Mutating a minibinder against a Pontibacterium PilZ domain-containing protein

The target was a PilZ domain-containing protein from Pontibacterium.

Target sequence: MIEFQYEYESGRRAYRHDVVDSDGFRLTVAGHVCEAVNLSENGVAYRAVGPMGEDLKPAELEFSLDGVPISVCCNLQCVRVDAGIHCCTFTAMSERQHLMLSRFIMQCQKAYIRRERGVR

Starting binder sequence: SAEARRELVRYFNRLVDALDKGGGEEDYREFQDFFKREAANDPELRELYRKMLNFLRREYPDDEVLREVNQ

Predicted structure:
């Protein structure tokens, strides 16, 4: 059943991580710092004005693994725009870069679960 | 300093990218040389470097370029 809980959304966190400030994730697209809304191992959704472009956009993902700042440079291919949110897939990302990103997402999910349960 | 930590991060990520491509010897040397120049009286920079070495040890345990780190 469709709910009127849109403002209270429980989110789509099962396979896409909703980005929060405490994650320390930073997205730069074509030289501009952008607000990342959610993140998966295959793509990122970010807030931007304007239409969906057809060109690949250079991007930099910055995050930390075990206290070490990691930077991944890749390209974004936008596949749709919904209400000012550009949903994009990653291209030009190496296998190790995908692995590091997956580890970061796992780290974020574990932090969420620990906060929920109070696990050390 | 915050500037030194940002610069160390840039050297580190260049090194990681190079290691993934089967190289990295010069990048490793530049990473070490920068740290050596900036490490005095910067305990936060030294701690970050230590974490970076632990990361490299874990992620590249048999890498030829990182032999000194993996001892």
């Amino acid at each position: 059943m469709i709910e009127f809980q849109y403002e209270y959304e429980s989110g789509r966190r099962a396979y896409r991580h909703d980005v929060v400030d405490s994650d320390g994730f930073r997205l730069t697209v074509a030289g501009h710092v952008c607000e990342a809304v959610n993140l998966s191992e295959n793509g990122v959704a970010y807030r931007a004005v304007g239409p969906m472009g057809e060109d690949l956009k250079p991007a930099e993902l910055e995050f930390s693994l075990d206290g070490v700042p990691i930077s991944v440079c890749c390209n974004l291919q936008c596949v749709r725009v919904d209400a000012g949110i550009h949903c994009c897939t990653f291209t030009a990302m190496s296998e190790r870069q995908h692995l590091m990103l997956s580890r970061f997402i796992m780290q974020c999910q574990k932090a969420y679960i620990r906060r929920e349960r109070g696990v050390r | 300093s915050a500037e030194a930590r940002r610069e160390l991060v840039r050297y580190f990520n260049r090194l990681v990218d190079a290691l993934d491509k089967g190289g990295g010897e010069e990048d490793y040397r530049e990473f070490q040389d920068f740290f050596k120049r900036e490490a005095a009286n910067d305990p936060e920079l030294r701690e970050l470097y230590r974490k970076m070495l632990n990361f490299l040890r874990r992620e590249y345990p048999d890498d030829e370029v990182l032999r000194e780190v993996n001892q």

The structures and effects described here are model predictions, and none has been tested in the laboratory.

Trial 1 combined D20->W and L48->E in the binder. D20, in helix 1, formed a salt bridge with the target's R96, while L48, in helix 3, grazed the target's G67 and P69. The pair was predicted to diminish binding. No reliable bound structure emerged, and either the lost salt bridge or the new charge near nonpolar surface could have been responsible.

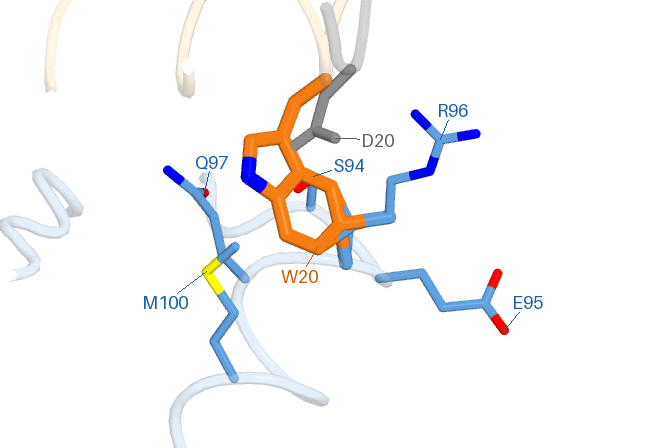
D20->W near target S94, E95, R96, Q97 and M100, with the old side chain gray, the new one orange and target residues blue. The close-ups each come from a single predicted structure, whose polar contacts are dashed; the text counts only contacts that most of the models share.

Trial 2 tried N13->T on the starting design. N13, in helix 1, hydrogen-bonded to the backbone of P69 and S71 in a target strand and packed against I70 and S71. Predicted binding diminished. Threonine kept only the packing on S71, probably being too short to reach the backbone.

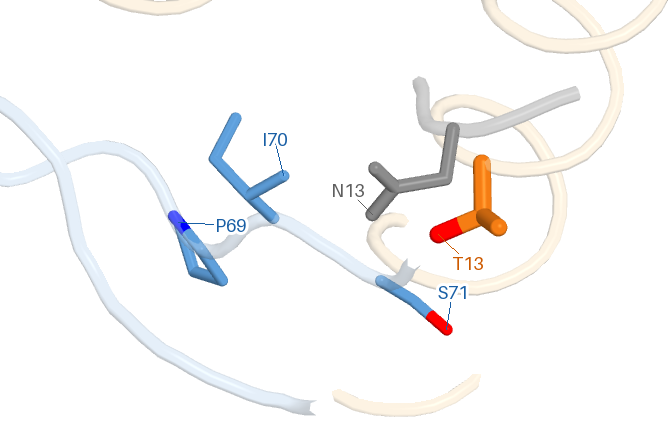
N13->T beside target P69, I70 and S71.

Trial 3 made two mutations in helix 3, M52->F and R58->Y. M52 rested on the target's V68, and R58 formed a salt bridge with the target's D66. Together they were predicted to diminish binding sharply. The complex could not be modelled with confidence, leaving it unclear which aromatic ring was poorly tolerated.

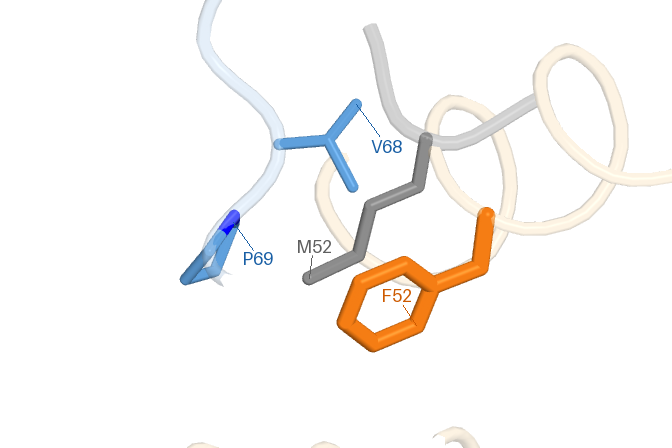
M52->F beside target V68 and P69.

Trial 4 paired N13->H with V16->I, replacing the backbone-bonding asparagine and a helix 1 valine that brushed the target's M100. Predicted binding was essentially unchanged, and the starting design was retained. Histidine kept the hydrogen bond to the target's P69 and the packing on S71, perhaps an adequate stand-in, while I16 found no lasting contact.

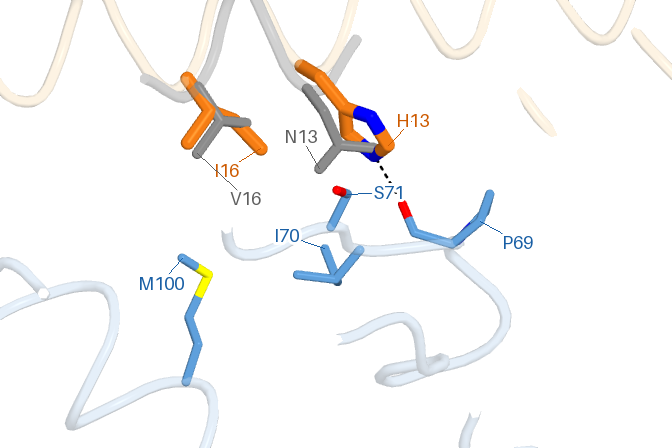
N13->H and V16->I near target P69, I70, S71 and M100.

In trial 5, M52->I came with E59->D. M52 lay against the target's V68, and E59, also in helix 3, formed salt bridges with R96 and R103 on a target helix. The combination was predicted to diminish binding. It gave no dependable pose. Both replacements have shorter reach and suit helices less well, but their effects could not be separated.

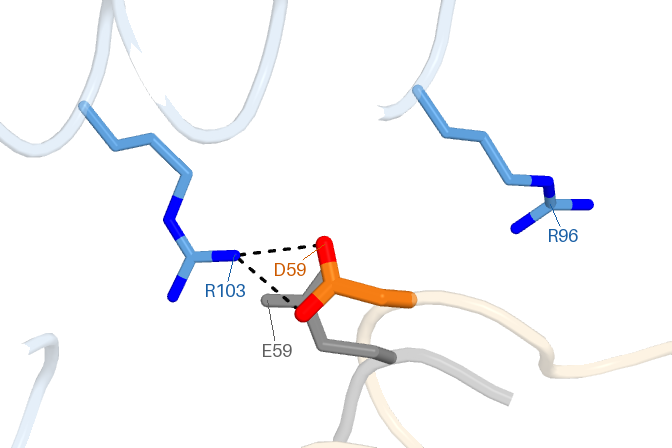
E59->D near target R96 and R103.

Trial 6 introduced N13->W where the asparagine met the target's P69, I70 and S71. The model predicted diminished binding. The binder's placement became uncertain, plausibly because the large ring could not reproduce the amide's close fit to the strand.

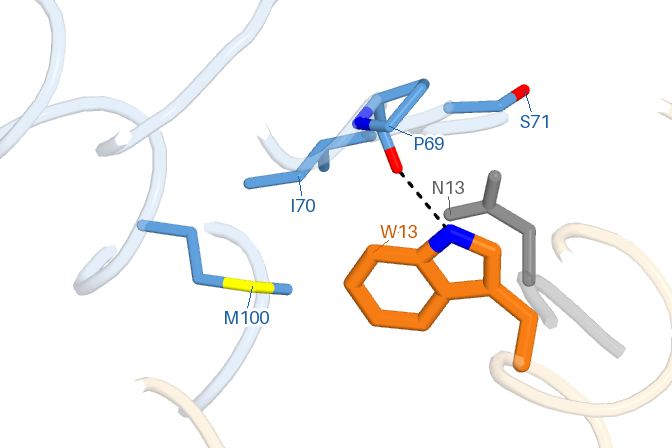
N13->W near target P69, I70, S71 and M100.

Trial 7 tested L48->D alone, at the leucine that lightly touched the target's G67 and P69. This was predicted to diminish binding greatly. No convincing complex was found. Despite its faint target contact, leucine may have supported the binder's own fold, which a charged, helix-weakening aspartate would do poorly.

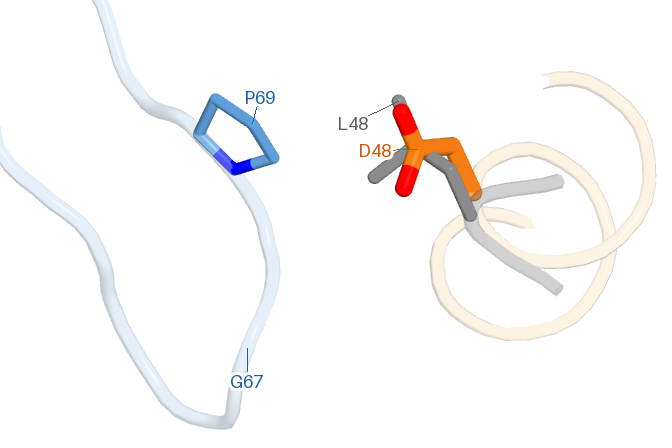
L48->D near target G67 and P69.

Trial 8 used N13->Q to lengthen, by one carbon, the amide that bonded to the target's P69 and S71. Binding was predicted to diminish. Glutamine made the same hydrogen bonds and packing, so the contacts did not explain the result. A longer, more flexible side chain may cost more to hold in place.

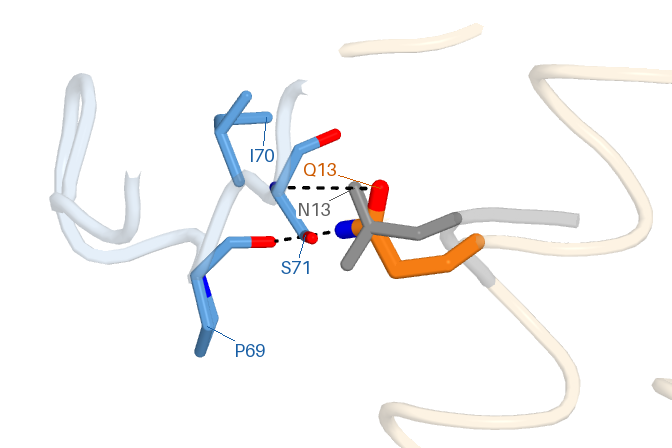
N13->Q beside target P69, I70 and S71.

Trial 9 made F55->K in helix 3, where the phenylalanine packed against the target's L65, I70 and M100. The mutation was predicted to diminish binding severely. The pose was no longer trustworthy, probably because lysine brought a charge into a hydrophobic patch.

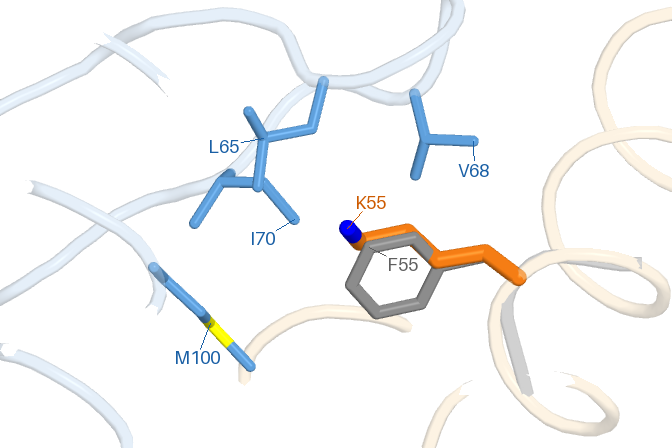
F55->K laid onto the earlier design's pose, with target L65, V68, I70 and M100.

Trial 10 joined D20->N to L48->V, altering the salt-bridge partner of the target's R96 and the leucine near its G67 and P69. Predicted binding diminished, and the starting design remained the best design so far. The bound arrangement was again unresolved. Asparagine lacks the charge and valine offers less nonpolar bulk, so either could have contributed.

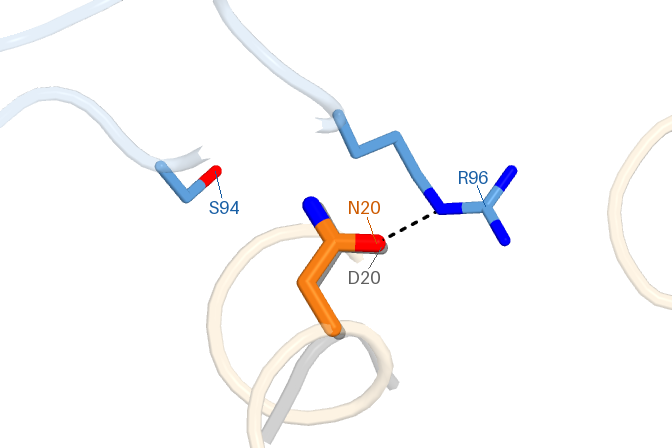
D20->N near target S94 and R96.

Trial 11 combined V16->L and E59->T. V16 only skimmed the target's M100, while E59 held salt bridges to the target's R96 and R103. The pair was predicted to boost binding greatly, and both mutations were carried forward. L16 and T59 each packed against R96, while the binder's D17 gained a salt bridge to it and D20 a hydrogen bond to the target's S94. Arginine has a nonpolar stem as well as a charged tip, and engaging both probably outweighed the lost salt bridges, though neither mutation could be credited alone.

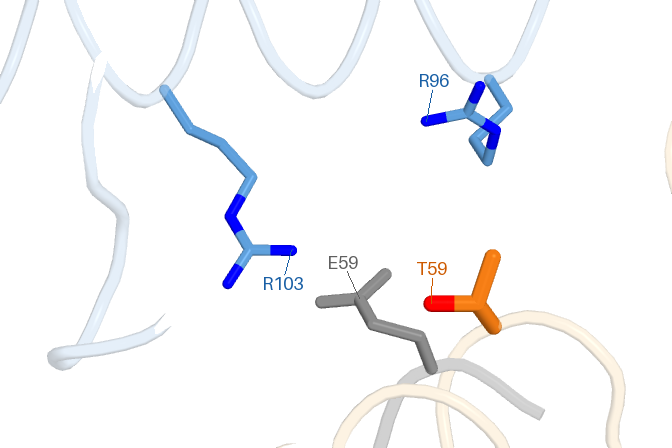
E59->T near target R96 and R103.

Trial 12 applied N13->L to this new best design so far, replacing the amide bonded to the target's P69 and S71. It was predicted to diminish binding strongly. Leucine still packed on I70 and S71 but could not hydrogen-bond. The binder's M52 gained packing on the target's V68 and T59 a hydrogen bond to R103, but binder D20, T59 and Y60 lost interactions with target S94 or R96. Losing the polar anchor apparently shifted the wider interface.

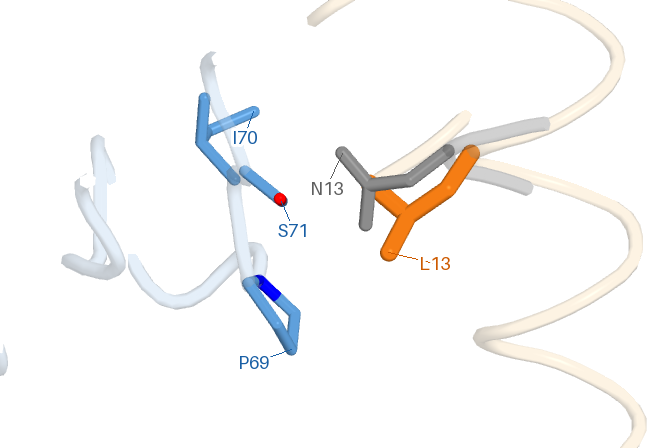
N13->L beside target P69, I70 and S71.

Trial 13 reversed a charge with R58->E. In the best design so far, R58 made only glancing contact with the target's D66. The mutation was predicted to boost binding and was kept. E58 had no persistent partner, so direct contacts offered no explanation, although a negative charge may better suit a surface carrying the target's R96 and R103.

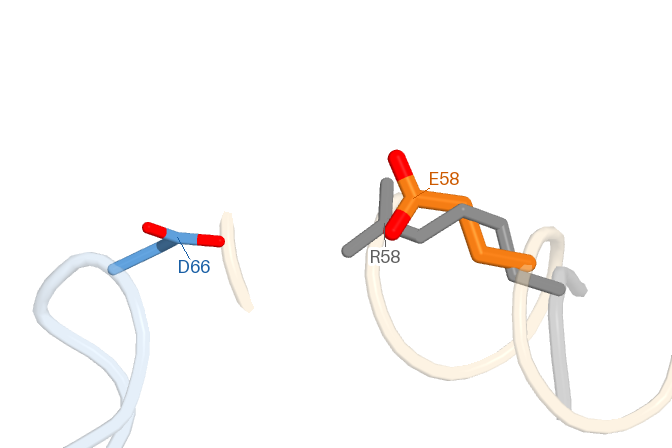
R58->E near target D66.

Trial 14 tried L16->I at the leucine packed against the target's R96. Predicted binding diminished steeply. Isoleucine merely grazed the target's I70 and M100, and the binder's F55 lost its packing on the target's V68. Like the original valine, isoleucine branches next to the backbone, which suggests that leucine's shape was what let it reach R96.

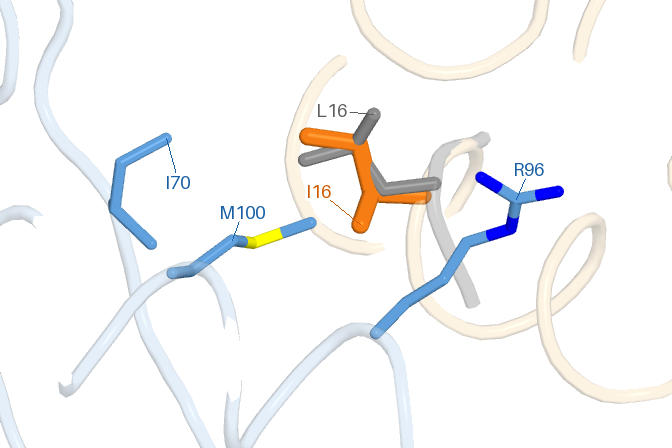
L16->I near target I70, R96 and M100.

Trial 15 made F55->L, replacing a ring that by then touched the target's L65, V68, I70 and M100. This was predicted to boost binding, and the variant became the best design so far. L55 packed only on V68 and M100, but the binder's L16 gained packing on M100, and its L48 and M52 on V68. A smaller side chain that stayed hydrophobic, unlike lysine, seems to have let its neighbours settle closer.

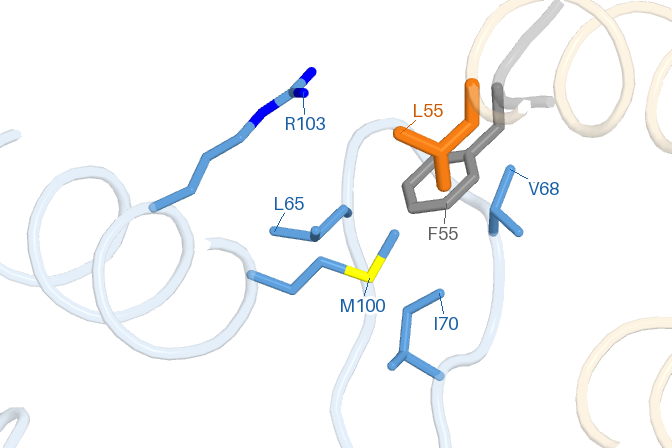
F55->L among target L65, V68, I70, M100 and R103.

Trial 16 tested R5->A in helix 1, where the arginine brushed the target's G67 and P69. Predicted binding hardly moved, and the mutation was not kept. Alanine made no stable contact, suggesting that the arginine had contributed little.

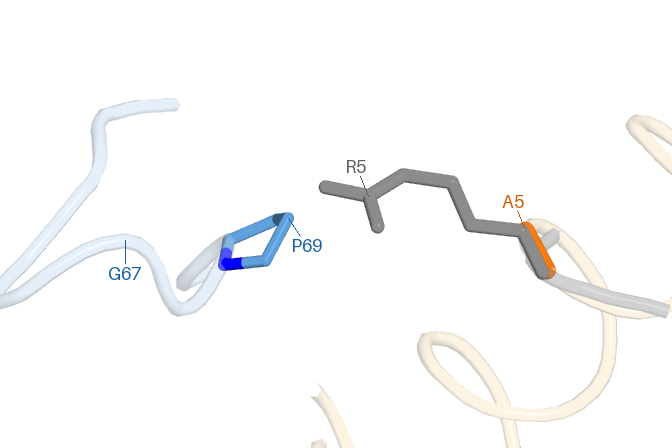
R5->A near target G67 and P69.

Trial 17 introduced D63->S at a binder loop residue with no lasting target contact. It was predicted to leave binding about the same and was set aside. Serine found no partner either, as expected away from the interface.

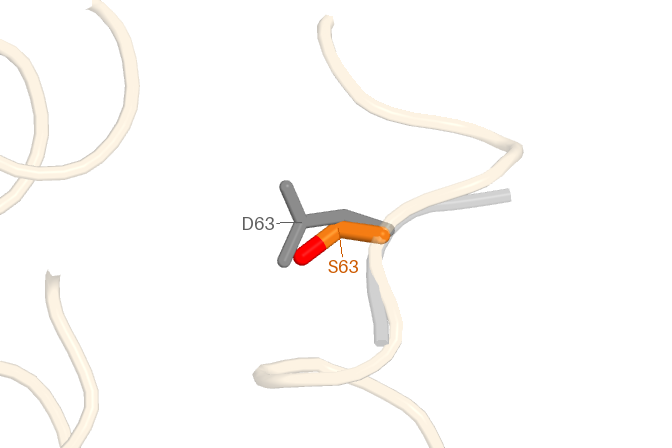
D63->S, with no target residue close enough to be drawn.

Trial 18 made Y60->D in the loop after helix 3, where the tyrosine lightly touched the target's R96. The mutation was predicted to diminish binding greatly. Aspartate also only grazed R96. The binder's L55 gained packing on the target's L65 and I70, but L16 lost its packing on R96 and D17 its salt bridge. The tyrosine may have helped hold that arrangement together.

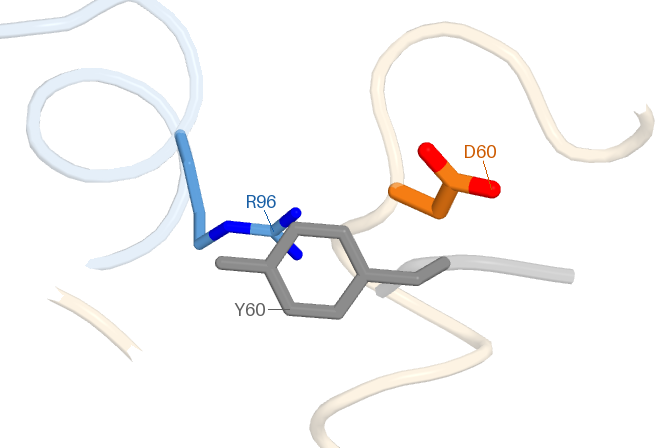
Y60->D near target R96.

Trial 19 tried D20->Q. The aspartate packed on the target's S94 and R96, with a hydrogen bond to the former and a salt bridge to the latter. Predicted binding diminished markedly. Glutamine kept only the packing on S94. The binder's Y60 gained packing on R96, but D17 and T59 lost their hold on it, and L48 lost the target's V68. The negative charge probably helped position R96, consistent with the earlier variants that lacked it.

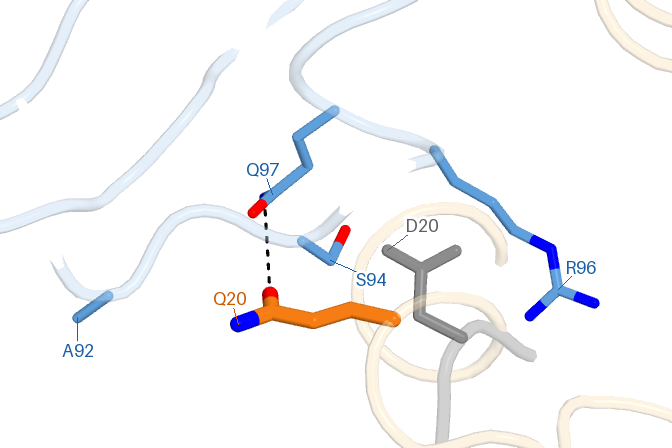
D20->Q near target A92, S94, R96 and Q97.

The best design overall came from trial 15 and carried V16->L, F55->L, R58->E and E59->T. It was predicted to boost binding greatly over the start, with a confidently modelled interface in which E58 formed a salt bridge with the target's R103.

Final binder sequence: SAEARRELVRYFNRLLDALDKGGGEEDYREFQDFFKREAANDPELRELYRKMLNLLRETYPDDEVLREVNQ

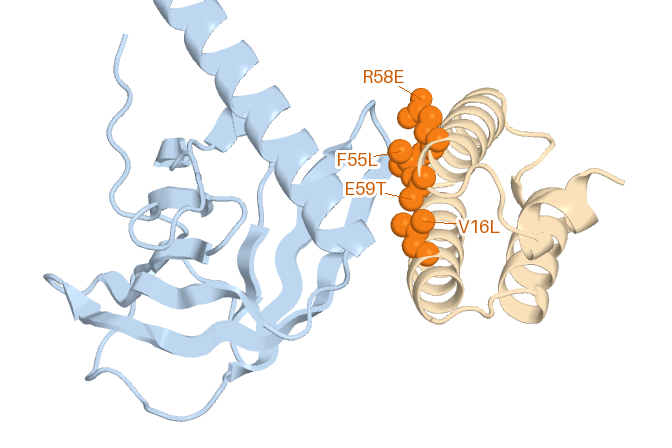
The final complex, with the target pale blue, the binder pale orange and side chains that differ from the start as orange spheres.

Against this target, the predictions favor a binder that engages both the strand from V68 to S71 and the helix bearing R96, M100 and R103. On the strand, they favor asparagine at binder position 13 for backbone hydrogen bonds, with nonpolar V9 on the target's P69 and F12, L48, M52 and L55 around its V68. On the helix, they favor binder L16 and T59 packed against R96 and M100, acidic D17 and D20 paired with R96, and E58 facing R103, with Y60 retained nearby.

The predictions argue against charges at binder positions 48 and 55, isoleucine or valine in place of L16, a neutral residue at 20 and aspartate at 60. At position 13, only histidine was tolerated as a replacement, and only in a double mutant. Binder positions 5 and 63 appeared more forgiving.